An aspartate on a helix, with other acidic side chains close by, marks this site on the B5 domain of the phenylalanine--tRNA ligase beta subunit from Schizosaccharomyces pombe. The binder is a nanobody. Everything said here about structure and binding comes from computational prediction, not measurement.

Target sequence: LNPTCFKADIDYLNEACGLSLPEDEICHLLTRMMLTAKPNPNDSKTLLVYVPPLRADILHQCDIMEDLGIAYGYDNLKH

Starting nanobody: QVQLVESGGGLVQAGGSLRLSCAASGSTVSTALNGWYRQAPGKQRELVATINRRGRLYYADSVKGRFTISRDNAKNTVYLQMNSLKPEDTAVYYCRHRRRIGLGGESYWGQGTQVTVSS

Backbone model:
């Protein structure tokens, strides 16, 4: 029952969501989606994203991108 | 009930083109993450291309410059235009629709359409 780890390209996440967030804010937002995101010590252009087994809908970094957009847009749509 | 119907697969010679279609019902393609995946015999399923709700595109490196994903919101349909096809593109192609459910998502898959590229 180990979490699955994905690499997610920071520039891809920002460009596809229409954002320009720093790495630490991206990691914070992904944590709201139950995704543990950390800097990749071997590649500064990517994050390591750990996905719990309950998130079976996460298959690729495109899903991580979608979750980032939801987390960001959810905060901006709620008042 | 969300349903996805793929079409457009077939046999084509290397260098040829095909256009795949994924007609969706029961959910709106423009408000979701849509994409194409493929699975060749003996290999794991891999992402080919996506189009997100903002219209932004992603392509696997192996198809970049040759494949184009698009959608027609009026027909609620997602397309994959495949040009300059190579034998290594031979696979079953599946469309995927991931729509938002609260703070997560729910995935729906088509039944798949075979693409065979002969040399």
């Amino acid at each position: 029952l180990n979490p699955t780890c994905f690499k997610a390209d920071i520039d891809y996440l920002n460009e596809a969501c229409g954002l320009s967030l720093p790495e630490d804010e991206i990691c914070h937002l992904l944590t709201r989606m139950m995704l543990t995101a950390k800097p990749n010590p071997n590649d500064s252009k990517t994050l390591l994203v750990y996905v719990p087994p309950l998130r079976a809908d996460i298959l690729h970094q495109c899903d991580i991108m979608e979750d980032l957009g939801i987390a960001y847009g959810y905060d901006n749509l709620k008042h | 009930q969300v349903q996805l119907v793929e079409s457009g697969g077939g046999l084509v010679q290397a260098g040829g083109s095909l256009r795949l279609s994924c007609a969706a019902s029961g959910s709106t393609v423009s408000t979701a993450l849509n994409g194409w995946y493929r699975q060749a015999p003996g290999k794991q399923r891999e992402l080919v291309a996506t189009i997100n709700r903002r219209g932004r595109l992603y392509y696997a490196d192996s198809v970049k410059g040759r494949f184009t994903i698009s959608r027609d919101n009026a027909k609620n349909t997602v397309y994959l235009q495949m040009n300059s096809l190579k034998p290594e593109d031979t696979a079953v192609y599946y469309c995927r629709h991931r729509r938002r459910i609260g703070l997560g998502g729910e995935s729906y898959w088509g039944q798949g359409t075979q693409v065979t590229v002969s040399s």

Numbering runs sequentially along each chain, not by an antibody scheme. The aspartate is the target's Asp63, paired with the binder's CDR3 residues Arg96 and Arg98, while CDR2 lies near the target's Tyr12 to Cys17. Each mutant is made from, and compared with, the working design, meaning the best so far.

The first mutant combines Arg53 to Asp in CDR2 with Arg98 to Pro and Ser107 to Ile in CDR3, and is expected to be a much weaker binder. Arg53 gives up its salt bridge to the target's Glu66, and Arg98 its bridges to Asp57, Asp63 and Asp67. Position 107 still only grazes the target, and the pose shifts. Losing positive charge opposite an acidic patch is a plausible cause.

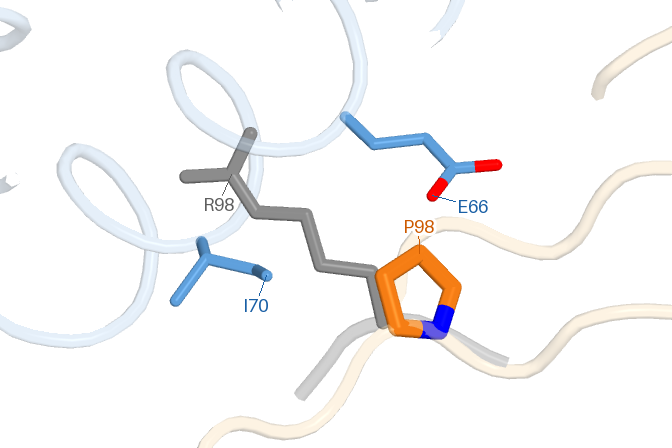
Arg98 to Pro near the target's Glu66 and Ile70, with the old binder laid onto the new pose, the old side chain gray, the new one orange and target residues blue. Throughout, dashed lines are the polar contacts of just the one model drawn; some don't hold up in repeat predictions, and the text doesn't count them.

Leu33 to Ile, in CDR1, is predicted to diminish binding. Both isomers rest against the target's Cys62 and Glu66, so the contacts do not explain the difference.

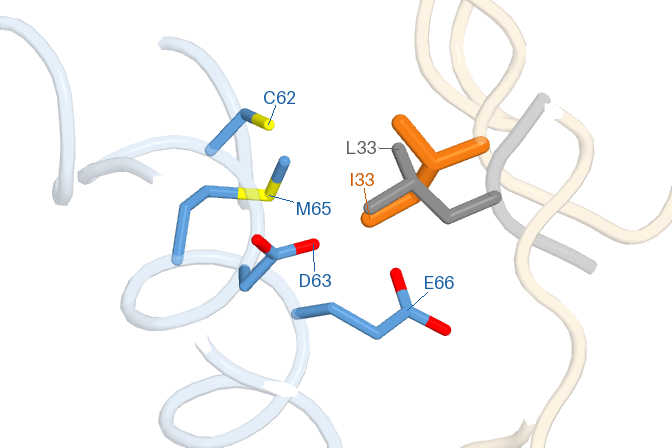
Leu33 to Ile beside the target's Cys62, Asp63, Met65 and Glu66.

With Arg53 to Gly, Arg96 to Pro and Gly102 to Arg, the nanobody is expected to be a far weaker binder. No reliable pose emerges. Arg96 had bridged to the target's Asp63, hydrogen-bonded to the Asp57 backbone and lain against Leu59. Proline offers neither charge nor hydrogen-bond donor, though the other edits may share the blame.

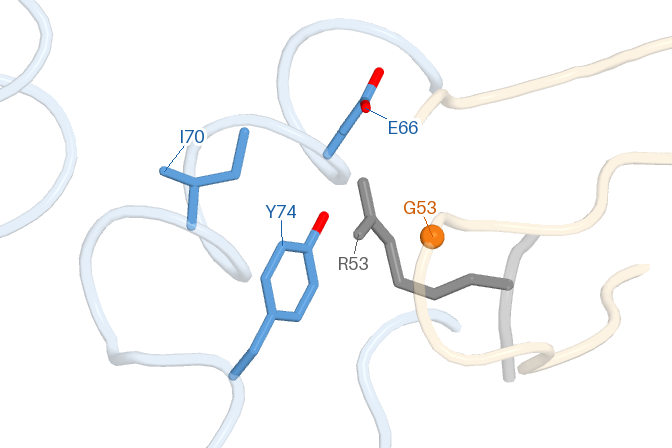
Arg53 to Gly with the target's Glu66, Ile70 and Tyr74.

Tyr58 to Phe in CDR2, with Leu103 to Phe and Ser107 to Asp in CDR3, is predicted to diminish binding. Phe58 keeps the ring contacts with the target's Tyr12 and His60 but lacks the hydroxyl that bonded to Gln61. Phe103 settles against the target's Met33, while Asp107 brings negative charge near its Asp57. The binder's Arg53 and Gly105 also lose polar contacts, so no single cause stands out.

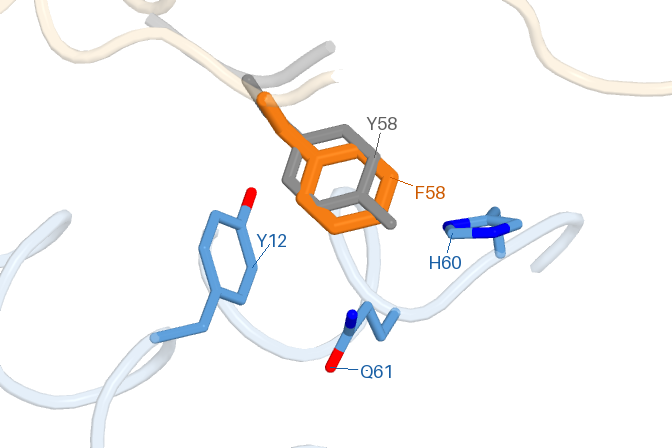
Tyr58 to Phe beside the target's Tyr12, His60 and Gln61.

Together, Gly102 to Trp, Leu103 to His and Ser107 to Thr are predicted to boost binding. Trp102 now brushes the target's Ile70 and Tyr74, His103 skims Arg32, Met33 and Arg55, and Thr107 stays lightly against Asp57. Such faint contacts do not account for the gain, which comes even as the binder's Arg53 loses its salt bridge. All three edits enter the working design.

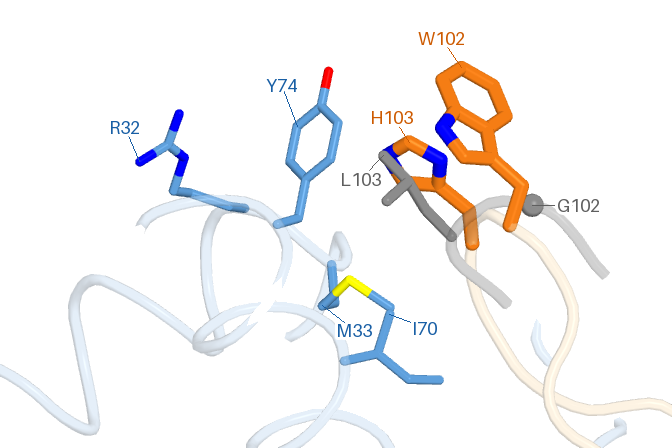
Leu103 to His and Gly102 to Trp near the target's Arg32, Met33, Ile70 and Tyr74.

A mutant carrying Arg98 to Asn and His103 to Trp is expected to be a much weaker binder. Short, neutral asparagine hardly reaches the target's Asp63, where arginine engaged a cluster of aspartates, and Trp103 makes only glancing contact. The binder's Arg53 and Arg100 gain salt bridges, apparently without compensating.

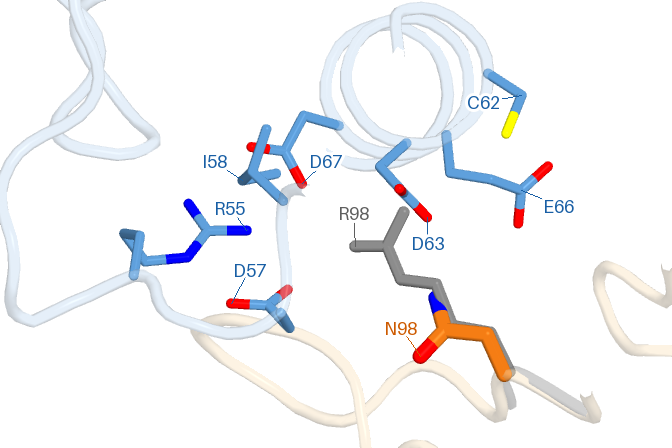
Arg98 to Asn among the target's Arg55, Asp57, Asp63, Glu66 and Asp67.

Gly104 to Ser with Gly105 to His, in CDR3, is predicted to diminish binding sharply. Gly105 bonded to the target's Asp57 through its backbone. His105 bonds to both Arg55 and Asp57 of the target, but Ser104 loses most of glycine's light contacts, and the binder's Arg98 comes off Glu66. The loop may need small residues here to sit properly.

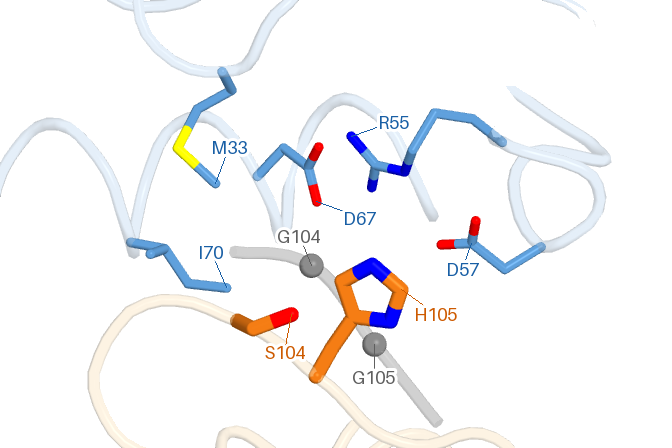
Gly105 to His and Gly104 to Ser near the target's Met33, Arg55, Asp57, Asp67 and Ile70.

A large drop in binding is predicted for Leu33 to Pro, Arg54 to Lys and Trp102 to Gln. Pro33 loses the target's Cys62, and Gln102 only brushes Tyr74. In CDR2, Arg54 had bonded to the target's Ala16 backbone and lain against Cys17, whereas lysine finds no stable partner, suggesting that charge alone does not suffice there. The binder's Asn52 and Arg98 lose contacts too.

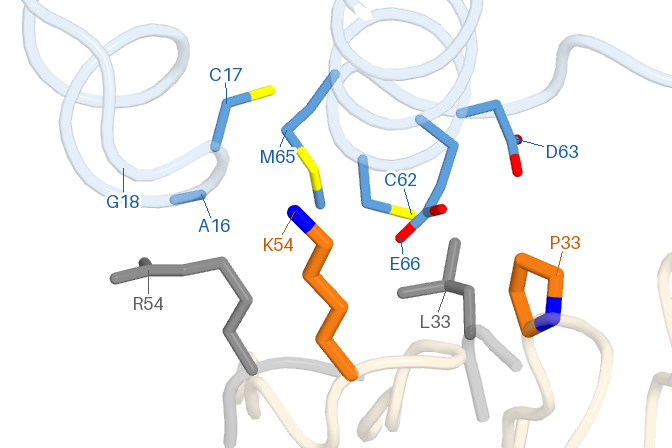
Leu33 to Pro and Arg54 to Lys near the target's Ala16, Cys17, Cys62 and Glu66.

Arg56 to Ser, in CDR2, is expected to give a stronger binder. Either residue rests on the target's Ala16, and the binder's Trp102 gains a backbone hydrogen bond to Tyr74. A long, charged side chain seems unnecessary at position 56, although the local contacts leave the gain unexplained. Ser56 joins the working design.

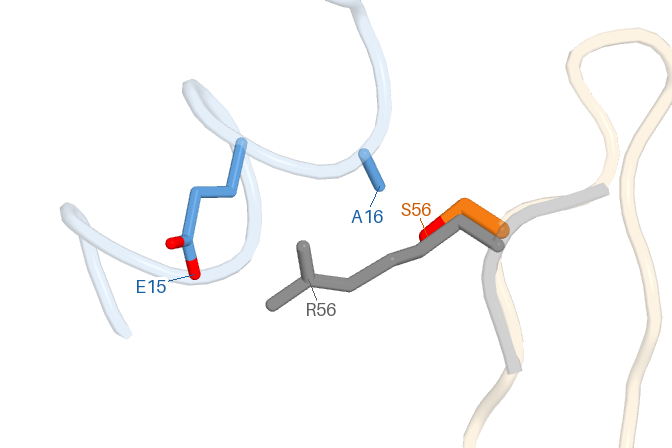
Arg56 to Ser beside the target's Glu15 and Ala16.

Gly105 to Tyr is predicted to diminish binding greatly. The backbone bond to the target's Asp57 gives way to contacts with Glu66, Asp67 and Ile70. Meanwhile the binder's Arg98 loses its hold on Glu66, Asp67 and the Asp63 backbone. The ring appears to compete with that arginine for the same surface.

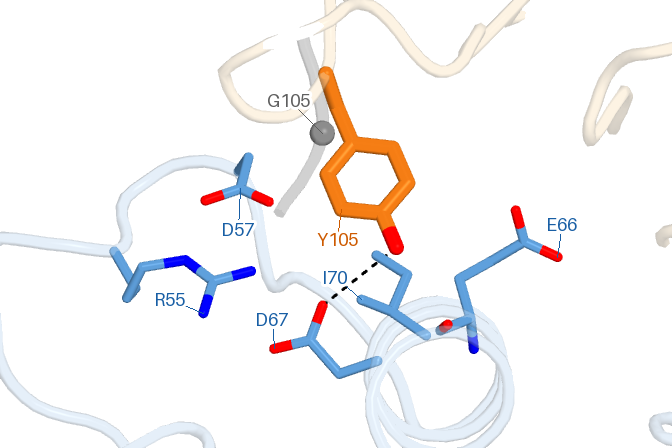
Gly105 to Tyr among the target's Arg55, Asp57, Glu66, Asp67 and Ile70.

Pairing Gly105 to Arg with Thr107 to Asn is expected to make a far weaker binder. Arg105 trades the bond to the target's Asp57 for a bridge to Asp67 and contact with Ile70, but approaches the like-charged Arg55. Asn107 has no lasting contact, and the binder's Arg98 again leaves Glu66. Crowding and repulsion may both contribute.

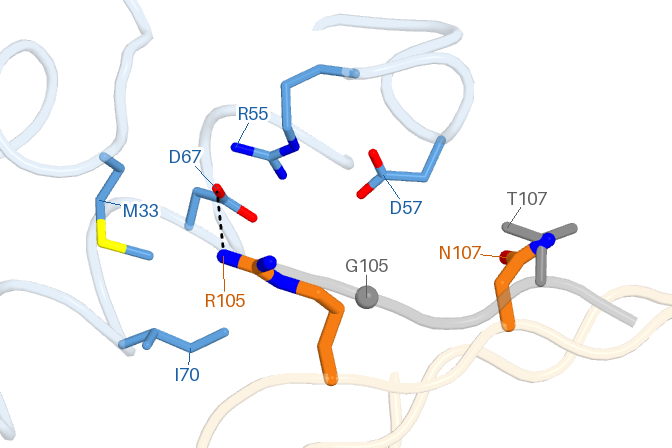
Gly105 to Arg and Thr107 to Asn near the target's Arg55, Asp57, Asp67 and Ile70.

Leu33 to Asp, Arg96 to Ser and Gly105 to Ser are together predicted to diminish binding severely. The model cannot place this mutant with confidence. It puts a carboxylate where leucine met the target's Glu66 and removes a partner of Asp63, either of which could be costly.

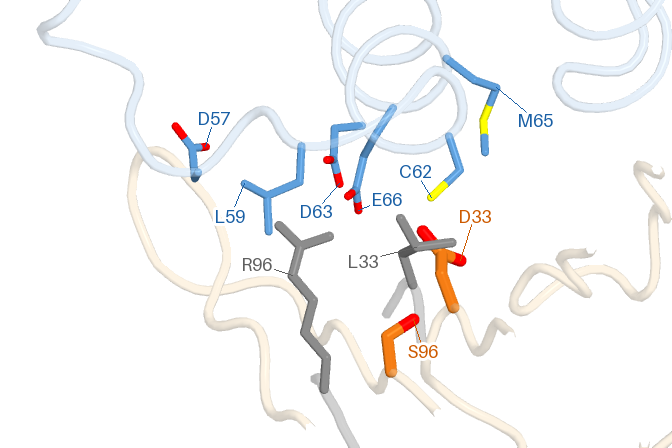
Leu33 to Asp and Arg96 to Ser with the target's Asp57, Leu59, Cys62, Asp63 and Glu66.

Ser56 to Tyr with Gly105 to Ser is predicted to boost binding. Where serine met only the target's Ala16, the ring also covers Tyr12 and Glu15. Ser105 gives up the bond to the target's Asp57, but the binder's Tyr37 gains contact with Leu59, and its Arg54 with Gly18. Broader packing is a likely contributor, though neither edit is isolated. Both pass into the working design.

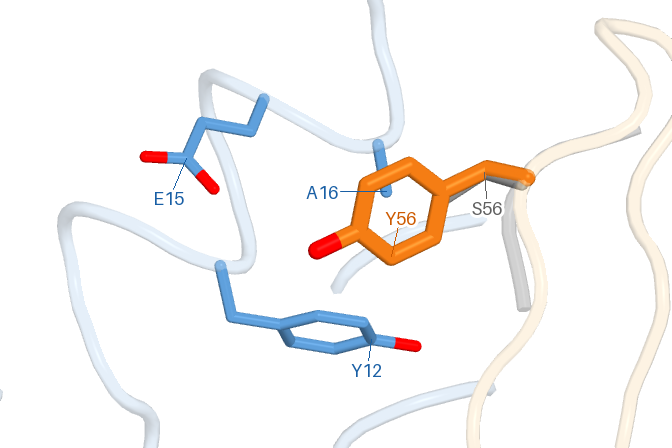
Ser56 to Tyr against the target's Tyr12, Glu15 and Ala16.

The combination of Arg96 to Met and Thr107 to Arg is expected to be a weaker binder. Met96 makes no steady contact, while Arg107 takes over the former arginine's interactions with the target's Asp57, Leu59 and Asp63. The substitution seems imperfect, since the binder's Asn52 and Arg54 lose contacts in CDR2.

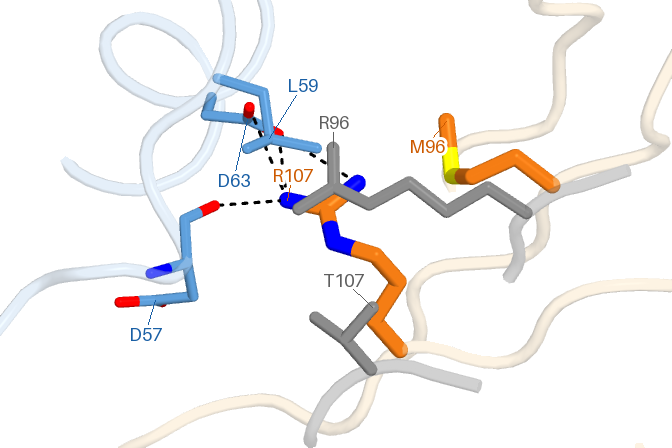
Thr107 to Arg and Arg96 to Met beside the target's Asp57, Leu59 and Asp63.

Leu33 to Arg, Tyr56 to Trp and Arg96 to Val are expected to yield a much weaker binder. No dependable pose is found. The mutant alters the packing on the target's Cys62 and Tyr12 and removes a salt bridge to Asp63, so tryptophan cannot be judged separately.

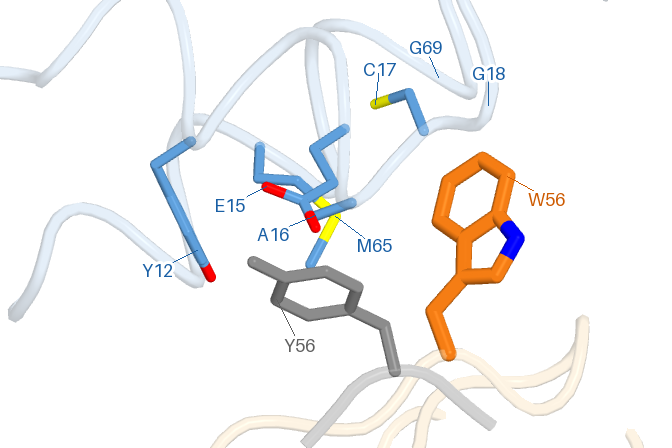
Tyr56 to Trp with the target's Tyr12, Glu15, Ala16 and Met65.

Asn52 to Tyr, in CDR2, is predicted to diminish binding steeply. Asparagine bonded to the target's Ala16 backbone and touched Met65. Tyrosine lies against both and bonds to Glu66 instead, but the binder's Leu33 loses Glu66, and its Arg54 loses Ala16 and Cys17. The bulkier residue probably displaces its neighbors.

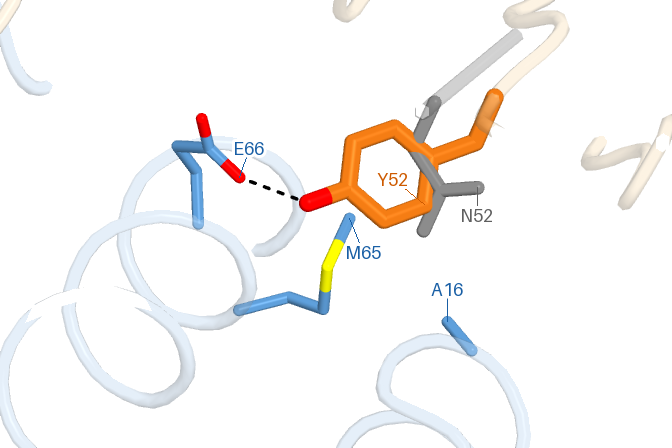
Asn52 to Tyr beside the target's Ala16, Met65 and Glu66.

With Leu33 to Lys, Arg54 to Gln and His103 to Val, a far weaker binder is expected. The pose is too uncertain to interpret. The replaced residues had met the target at Cys62 and Glu66, at Glu15 through Gly18, and at Tyr74, respectively, and any of these changes could matter.

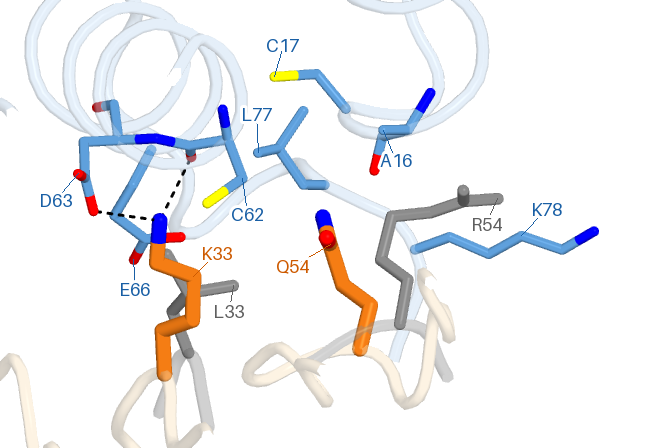
Leu33 to Lys and Arg54 to Gln with the target's Ala16, Cys17, Cys62, Asp63 and Glu66.

The best design overall carries Tyr56, Trp102, His103, Ser105 and Thr107. It has a confidently modelled interface and is expected to be a much stronger binder than the starting nanobody.

Best design: QVQLVESGGGLVQAGGSLRLSCAASGSTVSTALNGWYRQAPGKQRELVATINRRGYLYYADSVKGRFTISRDNAKNTVYLQMNSLKPEDTAVYYCRHRRRIWHGSETYWGQGTQVTVSS

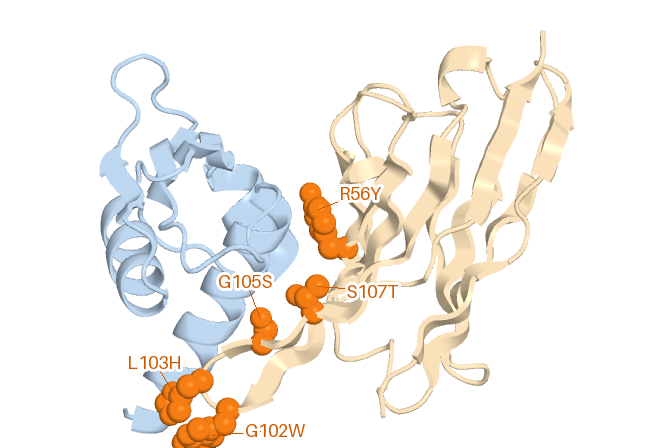
The whole final complex, with the target pale blue, the binder pale orange and side chains that differ from the start as orange spheres.

For this target, the predictions favor arginines at binder positions 96 and 98, facing the acidic patch around the target's Asp63. Every mutant that replaces either fares worse, although each carries other edits too. In CDR2 they favor compact Asn52 and long Arg54, which bond to the target's backbone around Ala16, with tyrosines at 56 and 58 against its Tyr12. Leucine suits position 33, over the target's Cys62, and the framework's Tyr37, Leu47 and Trp109 supply packing on its Leu59 and His60. Trp102, His103 and Thr107 are favored as a set.

The predictions disfavor stripping charge from the central arginines and adding bulk at binder positions 52 or 105, where glycine or serine is tolerated at the latter. Large side chains there make new contacts, but apparently at the expense of those their neighbors already hold.